The target is an integron gene cassette protein from Hahella.

Target sequence: MNKDIWLIYHKSSLSPRSSINMDGSDYMVGVSAVPAREMMEAIELFKEHLREDYMAPMELWKCVKWGSGDYGLESEIGADIEESVTLAQASNTTITTGISSEFLADLEEELVAVKPG

Starting binder: SSEERAKRIAKRFIENLEEVLEPYLGSDEFDPEVALKIKKRLISTILNFKFLARHGKLPVSDEFLEVADEIAKSVVRDKEKVREYLEKLKKLV

Predicted starting complex, target first:
């Protein structure tokens, strides 16, 4: 019986030990692709995956099945989600990607630093 | 500068890879279950670096990314190639 891929949109903490923390961030916002037979299983596997990498969920925004057509895919992030799903299917493991809090802060700083005129 | 930022992030990425690989490289034993778990974590770490580089517009060479992928491919097969490729990544930063 094949598993579905569940997309979990979330904000989660990062620690200095998190393998995906490459810039000293305190949190990330992103999407996890989770192979699971049902939604509640996906959420539990997602939490375990985060804990193994020294992370914790802060906010869980959305959990949808891949193929349902409700991904919020309107940018380059959509291409990354498709890649994450492919890797999750191939590896039978949770794949998490996202934007770090330091990157978000840098983006806001750059927008503020743009001089009028 | 964005070049200095890219170097810091790339160096931290390499450090993160080394931390993930430490149980594998520090052991004389081959355990395929351990090697597979490490490979899965490497794939996730590398994918997230690529995501950060693309969306953060970090100037990272195609060669750097290719060598990182070779580490993940080698981890089940060849511990010495993993070490060789880690050193190559450090030289590319």
């Amino acid at each position: 019986m094949n598993k579905d891929i569940w997309l979990i949109y979330h904000k989660s903490s990062l620690s200095p030990r998190s393998s995906i923390n490459m810039d000293g961030s305190d949190y990330m916002v992103g999407v996890s692709a989770v192979p699971a037979r049902e939604m509640m299983e996906a959420i539990e596997l997602f939490k375990e995956h985060l804990r193994e990498d020294y992370m914790a969920p802060m906010e869980l925004w959305k959990c949808v099945k891949w193929g349902s057509g409700d991904y919020g895919l309107e940018s380059e992030i959509g291409a990354d989600i498709e890649e994450s799903v492919t890797l999750a299917q191939a590896s039978n493991t949770t794949i998490t990607t996202g934007i770090s809090s330091e990157f978000l802060a840098d983006l806001e700083e750059e927008l503020v630093a743009v001089k009028p005129g | 500068s964005s070049e200095e930022r890219a170097k810091r992030i790339a160096k931290r990425f390499i450090e993160n890879l080394e931390e993930v690989l430490e149980p594998y490289l520090g052991s004389d034993e081959f355990d395929p279950e351990v090697a597979l778990k490490i490979k899965k974590r490497l794939i996730s770490t590398i994918l997230n670096f690529k995501f950060l580089a693309r969306h953060g517009k970090l100037p990272v060479s195609d060669e750097f990314l290719e060598v990182a992928d070779e580490i993940a491919k080698s981890v089940v097969r060849d511990k010495e190639k993993v070490r060789e490729y880690l050193e190559k990544l450090k030289k590319l930063v």

All structures and binding effects here are model predictions, not experimental findings.

## Round 1: Asn16 and Ile43

Binder Asn16 packs against target Ser19 and hydrogen-bonds to the backbone of Ser19 and Asn21, while binder Ile43 rests on target Leu87. Would p.Asn16Leu with p.Ile43Met hurt predicted binding?

Result: Yes, it is predicted to hurt, and the complex cannot be modelled reliably. Leucine cannot make asparagine's side-chain hydrogen bonds, though either swap could be responsible.

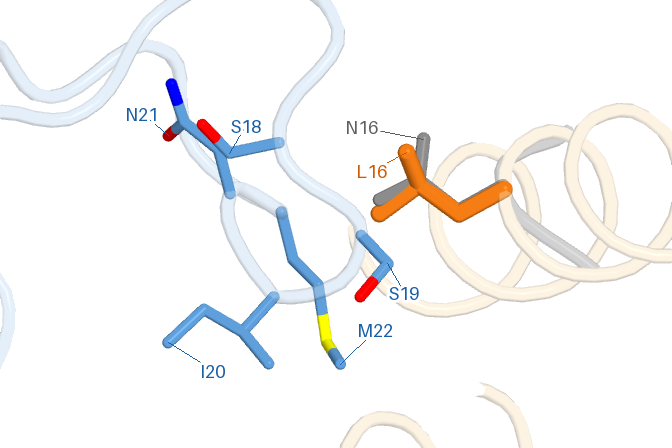
p.Asn16Leu beside target Ser19 and Asn21, with the old side chain gray, the new one orange and target residues blue. Each close-up shows one of several predicted models, with close polar atoms joined by dashes; a bond that most other predictions lack is treated as absent in the text.

## Round 2: Arg12

In the binder's first helix, Arg12 lies against target Met22 and hydrogen-bonds to the Pro16 backbone. Is p.Arg12Leu a good or bad idea?

Result: Bad idea; predicted binding drops sharply, leaving no dependable pose. This target loop may prefer a long side chain with a polar tip.

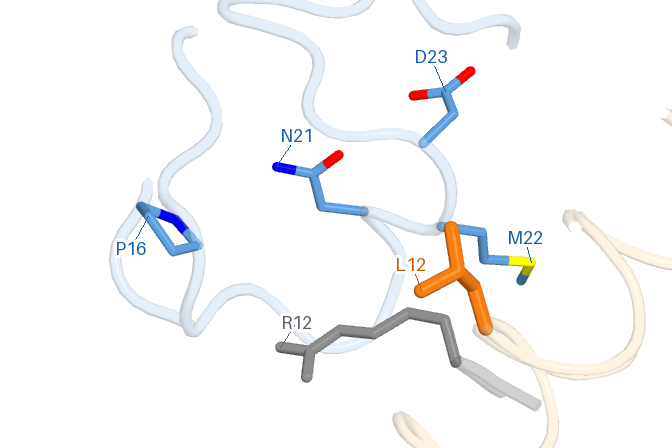
p.Arg12Leu near target Pro16 and Met22.

## Round 3: Glu19 and Ile43

Binder Glu19 has no stable partner, and Ile43 touches target Leu87. True or false: p.Glu19Lys with p.Ile43Val strengthens predicted binding.

Result: False; it is essentially unchanged, and neither swap is kept. Lys19 also lacks a partner, while Val43 still reaches target Leu87, so a smaller hydrophobic residue seems adequate.

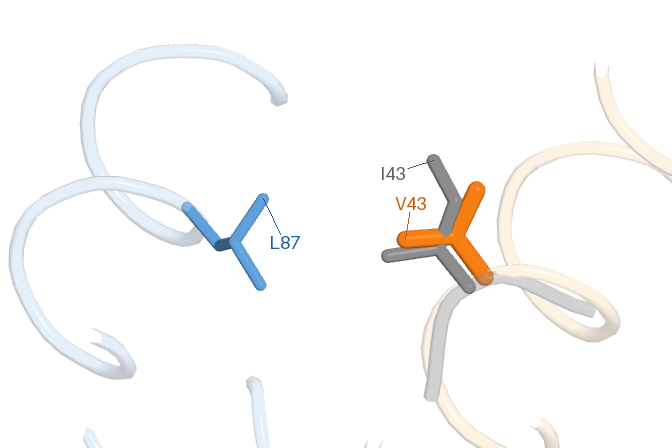
p.Ile43Val beside target Leu87.

## Round 4: Ser44

In the binder's second helix, Ser44 only grazes target Ile20 and Thr96. Would p.Ser44Asn hurt predicted binding?

Result: No, it should help greatly, and this becomes the best design so far. Asn44 hydrogen-bonds to the backbone of target Thr96. The longer amide probably reaches a strand that serine is too short to engage.

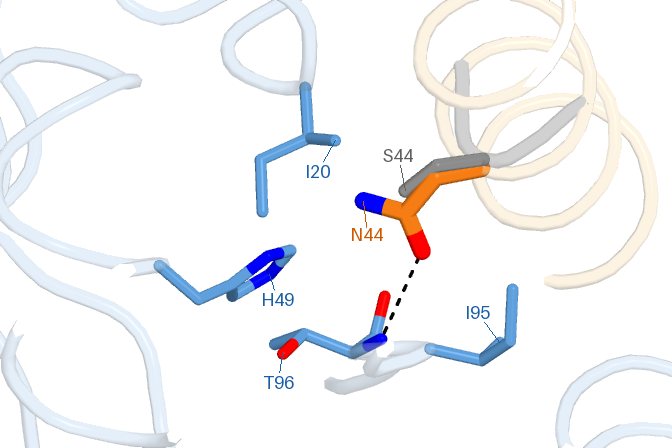
p.Ser44Asn near target Ile20, Ile95 and Thr96.

## Round 5: Arg5 and Lys40

Binder Arg5 touches target Phe103 and forms a salt bridge with Asp106; binder Lys40 leans on target Thr93. Is p.Arg5Lys with p.Lys40Arg a good or bad idea?

Result: Neither, really. Predicted binding holds steady, and the pair is left behind. Lys5 loses the Phe103 contact but keeps the salt bridge, and Arg40 still meets Thr93. Either positive residue seems to serve.

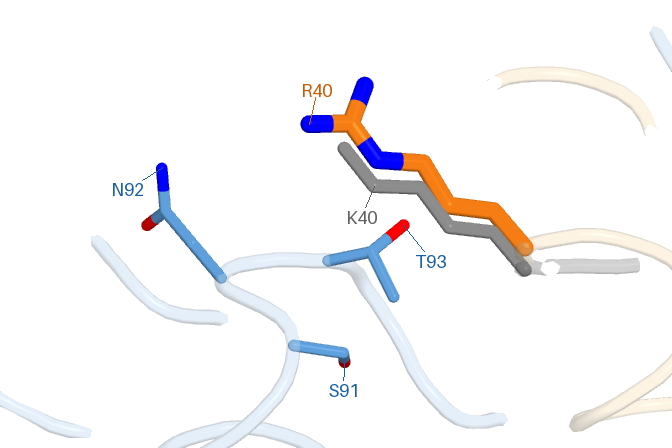
p.Lys40Arg beside target Ser91, Asn92 and Thr93.

## Round 6: Leu52

Binder Leu52 packs against target Phe103. True or false: p.Leu52Glu strengthens predicted binding.

Result: False; it gets much weaker. Glu52 still touches Phe103, but placing a charge against this hydrophobic ring probably costs it favorable contact with water.

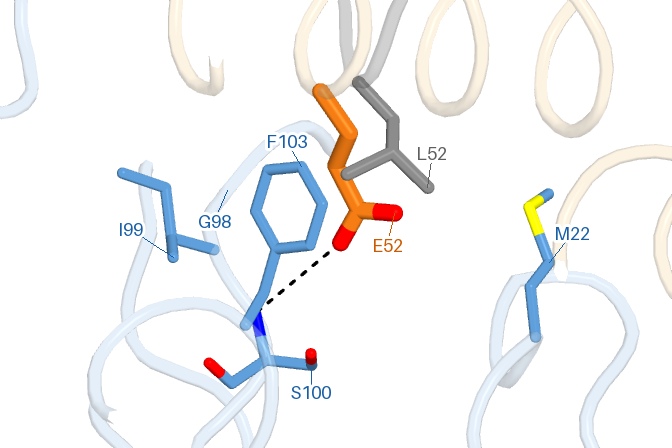
p.Leu52Glu near target Met22 and Phe103.

## Round 7: Phe13

Binder Phe13 sits against target Met22. Would p.Phe13Arg hurt predicted binding?

Result: Yes, it is predicted to hurt badly, and the binder's placement becomes uncertain. An aromatic ring likely suits methionine's nonpolar side chain far better than a charged group does.

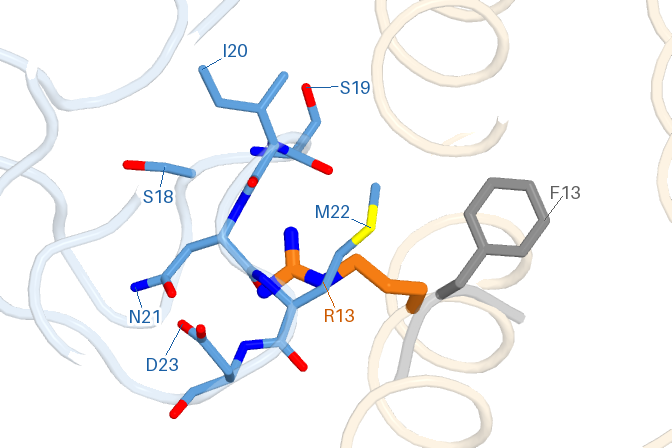
p.Phe13Arg overlaid on the earlier design's pose, near target Asn21, Met22 and Asp23.

## Round 8: Arg12

In the best design so far, which carries Asn44, binder Arg12 simply packs against target Met22. Is p.Arg12Leu a good or bad idea here?

Result: Bad idea; predicted affinity falls. Leu12 keeps the Met22 contact, so the contacts offer no explanation, though the loss again suggests a preference for a long, charged residue.

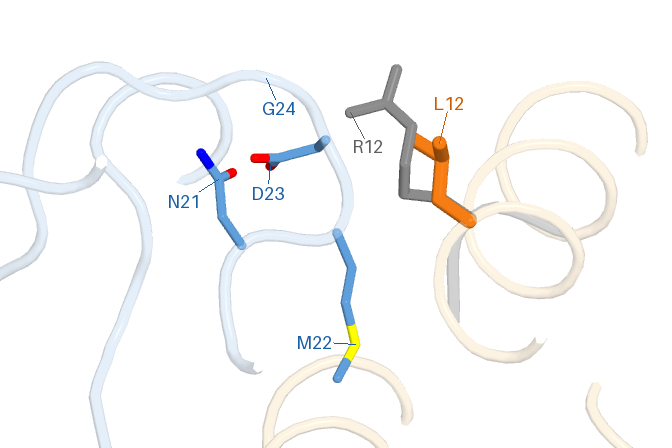
p.Arg12Leu beside target Asn21, Met22 and Asp23.

## Round 9: Arg41 and Phe49

Binder Arg41 forms a salt bridge with target Asp53, and binder Phe49 rests on target Met22. True or false: p.Arg41Asn with p.Phe49Glu strengthens predicted binding.

Result: False; it weakens drastically, with no trustworthy pose. One swap removes a charge pair and the other puts an acid at a hydrophobic contact. Either could account for the loss.

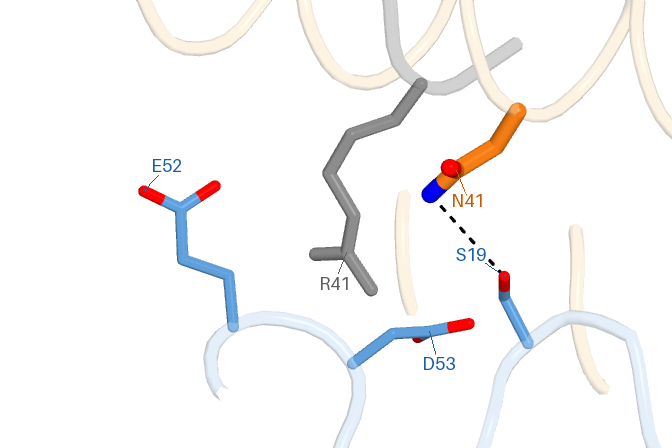
p.Arg41Asn near target Glu52 and Asp53.

## Round 10: Asn16

Binder Asn16 still touches target Ser19 and hydrogen-bonds to the backbone of Ser19 and Asn21. Would p.Asn16Val hurt predicted binding?

Result: Yes, it is expected to hurt. Val16 keeps the packing but loses the hydrogen bonds, and new contacts from binder Arg41 and Thr45 to target Ser19 do not compensate. As round 1 suggested, this loop seems to need a polar partner.

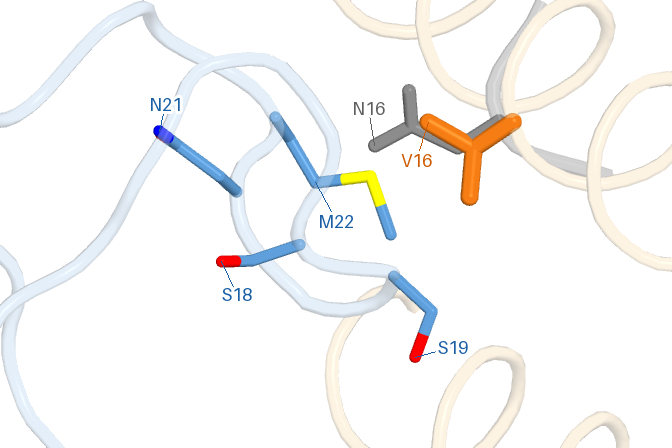
p.Asn16Val beside target Ser19 and Asn21.

## Round 11: Ile9

Binder Ile9, in the first helix, only brushes target Met22. Is p.Ile9Ala a good or bad idea?

Result: Bad idea; predicted binding drops steeply. Ala9 makes faint contact with target Met22 and Phe103, which does not explain so large a change. Isoleucine's bulk may support the binder's fold or its interface neighbors.

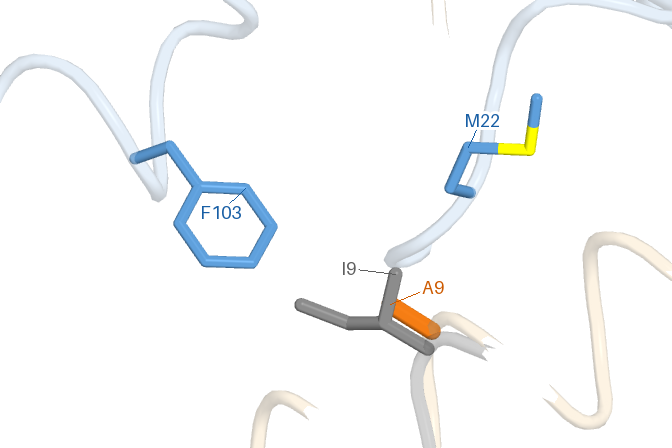
p.Ile9Ala near target Met22 and Phe103.

## Round 12: Asn48 and Leu52

Binder Asn48 packs on target Ile20 and Thr97 and hydrogen-bonds to the Thr96 backbone; binder Leu52 meets target Phe103. True or false: p.Asn48Val with p.Leu52Val strengthens predicted binding.

Result: False; it stays about level, and neither swap is kept. Val48 trades the hydrogen bond for packing on target Met22, while Val52 hardly reaches Phe103. Binder Arg41 gains contacts with target His49, Glu52 and Asp53. Gains and losses may cancel.

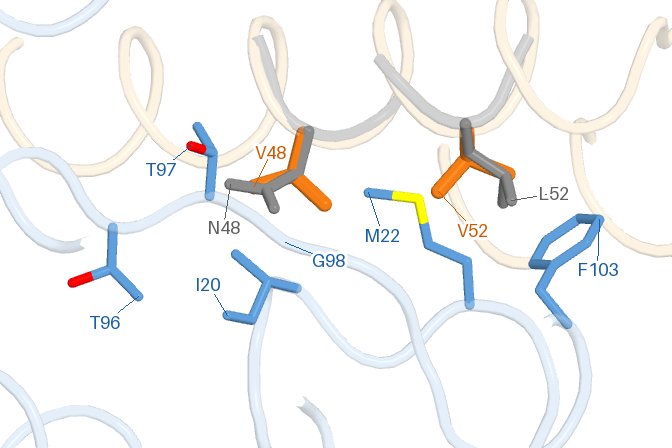
p.Asn48Val and p.Leu52Val near target Ile20, Met22, Thr97 and Phe103.

## Round 13: Leu52

Binder Leu52 remains against target Phe103. Would p.Leu52Ala hurt predicted binding?

Result: Yes, it is predicted to hurt. Ala52 still touches Phe103, and binder Asn44 and Asn48 gain hydrogen bonds to the target backbone, but a lone methyl group probably fills too little of this hydrophobic site.

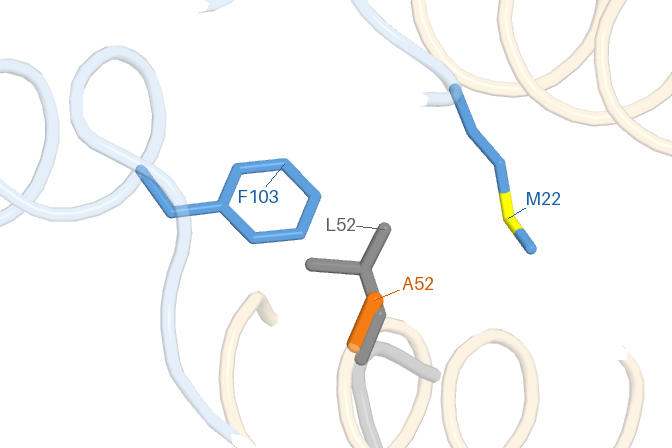
p.Leu52Ala near target Met22 and Phe103.

## Round 14: Thr45 and Leu52

Binder Thr45 packs against and hydrogen-bonds to target Ser19, while Leu52 contacts target Phe103. Is p.Thr45Ile with p.Leu52Tyr a good or bad idea?

Result: Bad idea; computed affinity declines. Ile45 keeps the packing but loses the hydrogen bond. Tyr52 retains Phe103 and adds packing and a hydrogen bond with target Asp23. The missing hydroxyl at 45 or the bulk at 52 could be the cause.

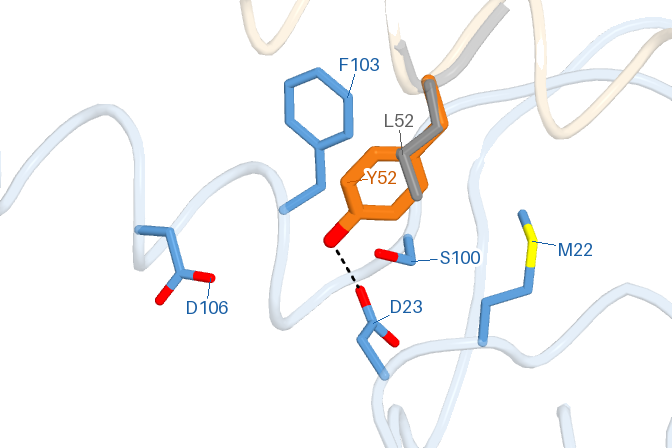
p.Leu52Tyr beside target Asp23 and Phe103.

## Round 15: Arg12 and Gly56

Binder Arg12 lies on target Met22, and binder Gly56 scarcely touches target Phe103. True or false: p.Arg12Lys with p.Gly56Tyr strengthens predicted binding.

Result: True, it improves, and both swaps join the best design so far. Lys12 keeps Met22 and hydrogen-bonds to the target's Pro16 backbone. Tyr56 packs on Phe103 and hydrogen-bonds to its backbone and to target Asp106. Binder Arg54 loses its salt bridge with target Asp80. The added ring and hydrogen bonds plausibly help, but neither swap is tested alone.

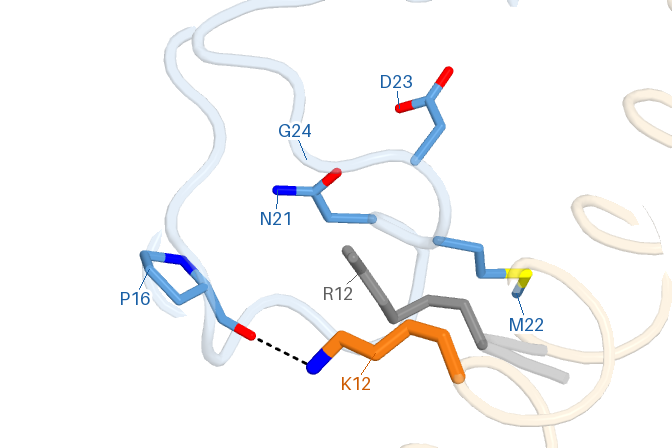
p.Arg12Lys near target Pro16 and Met22.

## Round 16: His55

Binder His55 packs against target Gly78 and Phe103 and hydrogen-bonds to the Gly78 backbone. Would p.His55Val hurt predicted binding?

Result: Yes, a loss is predicted. Val55 retains only Phe103. Short and nonpolar, it likely leaves the nearby target backbone without a partner.

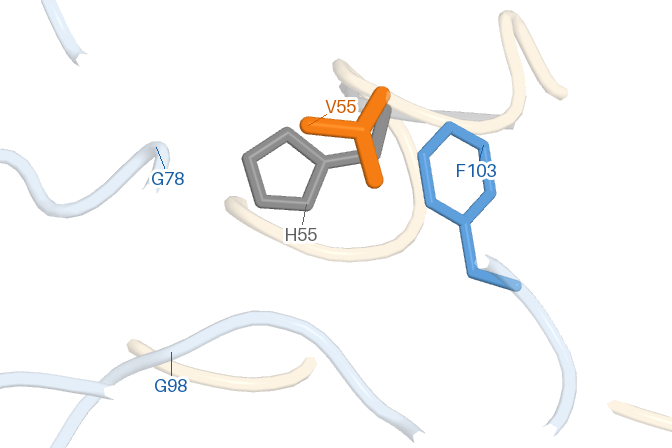
p.His55Val near target Gly78, Gly98 and Phe103.

## Round 17: His55

Binder His55 still spans target Gly78 and Phe103. Is p.His55Gln a good or bad idea?

Result: Good idea; predicted affinity rises, making this the best design so far. Gln55 keeps Phe103 and hydrogen-bonds to the backbone of target Gly98 instead of Gly78. Binder Asn44 adds a backbone bond to target Thr94, and Tyr56 exchanges its bond to target Asp106 for packing on Asp23. Glutamine's flexible amide may supply what valine lacks while fitting better than histidine.

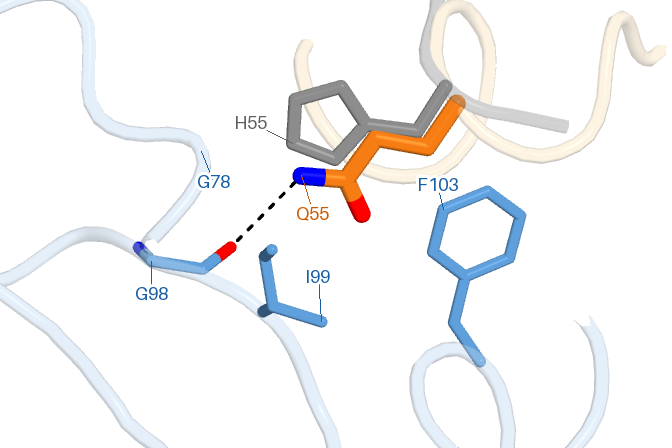
p.His55Gln beside target Gly78, Gly98 and Phe103.

## Round 18: Leu47

Binder Leu47 nestles against target Glu83, Leu87 and Thr97. True or false: p.Leu47His strengthens predicted binding.

Result: False; it gets weaker. His47 keeps those partners, touches target Ile95 and hydrogen-bonds to Ser84. However, binder Asn44 and Gln55 lose their bonds to target Thr94 and Gly98. The polar ring may fit this largely hydrophobic spot poorly and shift its neighbors.

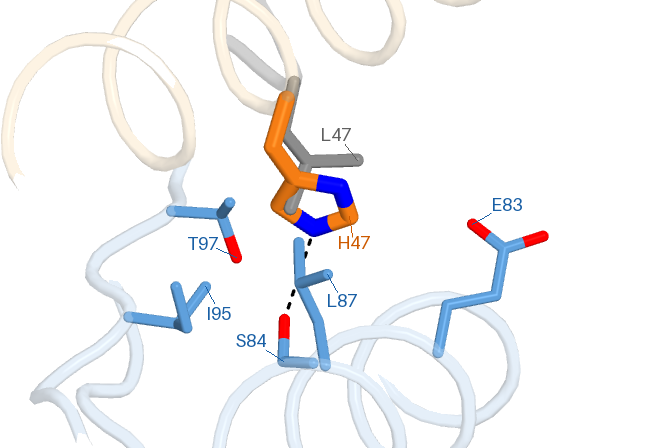
p.Leu47His among target Glu83, Ser84, Leu87, Ile95 and Thr97.

## Round 19: Leu47 and Arg54

Binder Leu47 has the same partners, and binder Arg54 just skims target Asp80. Would p.Leu47His with p.Arg54Lys hurt predicted binding?

Result: Yes, it is predicted to hurt. His47 repeats its contacts, Asn44 again loses target Thr94, and Lys54 only brushes target Glu83. Since p.Leu47His is unfavorable alone, it is the likelier cause.

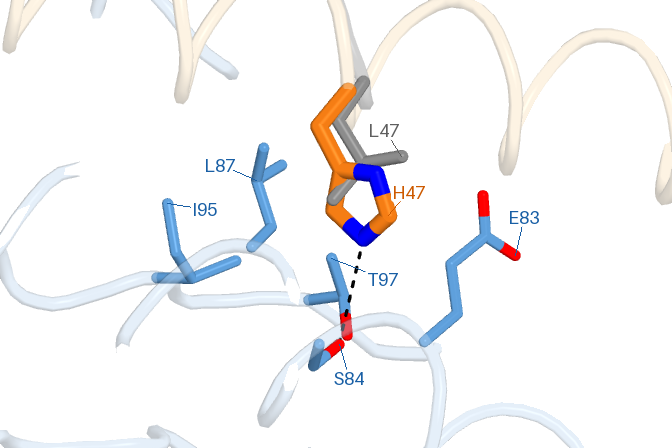
p.Leu47His near target Ser84, Leu87 and Ile95.

## What this target wants

The best design overall comes from round 17 and carries p.Arg12Lys, p.Ser44Asn, p.His55Gln and p.Gly56Tyr. It is predicted to bind far better than the starting binder, with a confidently modelled interface.

Final binder: SSEERAKRIAKKFIENLEEVLEPYLGSDEFDPEVALKIKKRLINTILNFKFLARQYKLPVSDEFLEVADEIAKSVVRDKEKVREYLEKLKKLV

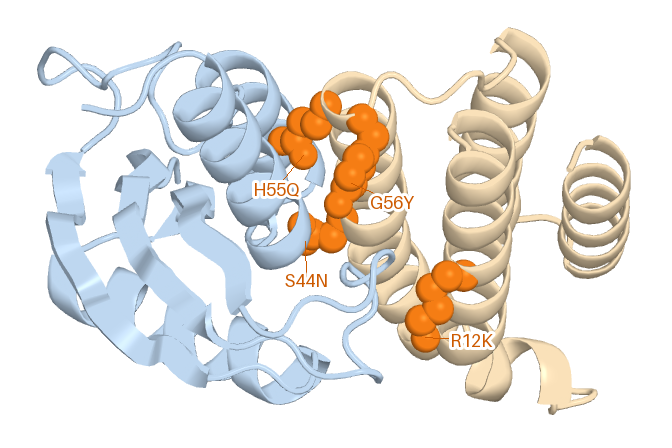
The final complex, with the target pale blue, the binder pale orange and the changed side chains as orange spheres.

The predictions favor amides that reach the target's backbone: binder Asn16 for Ser19 and Asn21, Asn44 for Thr94 and Thr96, and Gln55 for Gly98. They also favor hydrophobic packing, with binder Phe13, Phe49 and Leu52 around target Met22, Leu47 against target Leu87, and Ile9 retained despite its slight contact. Tyr56 covering target Phe103 is favored together with Lys12 beside the target's Pro16 loop. Positive residues at binder positions 5 and 41 pair with target Asp106 and Asp53.

The predictions argue against charges at binder positions 13 and 52, alanine at 9 or 52, histidine at 47, and aliphatic replacements at 12, 16 or 55. Extra contacts alone do not promise better predicted binding; each side chain needs to suit the surface it meets.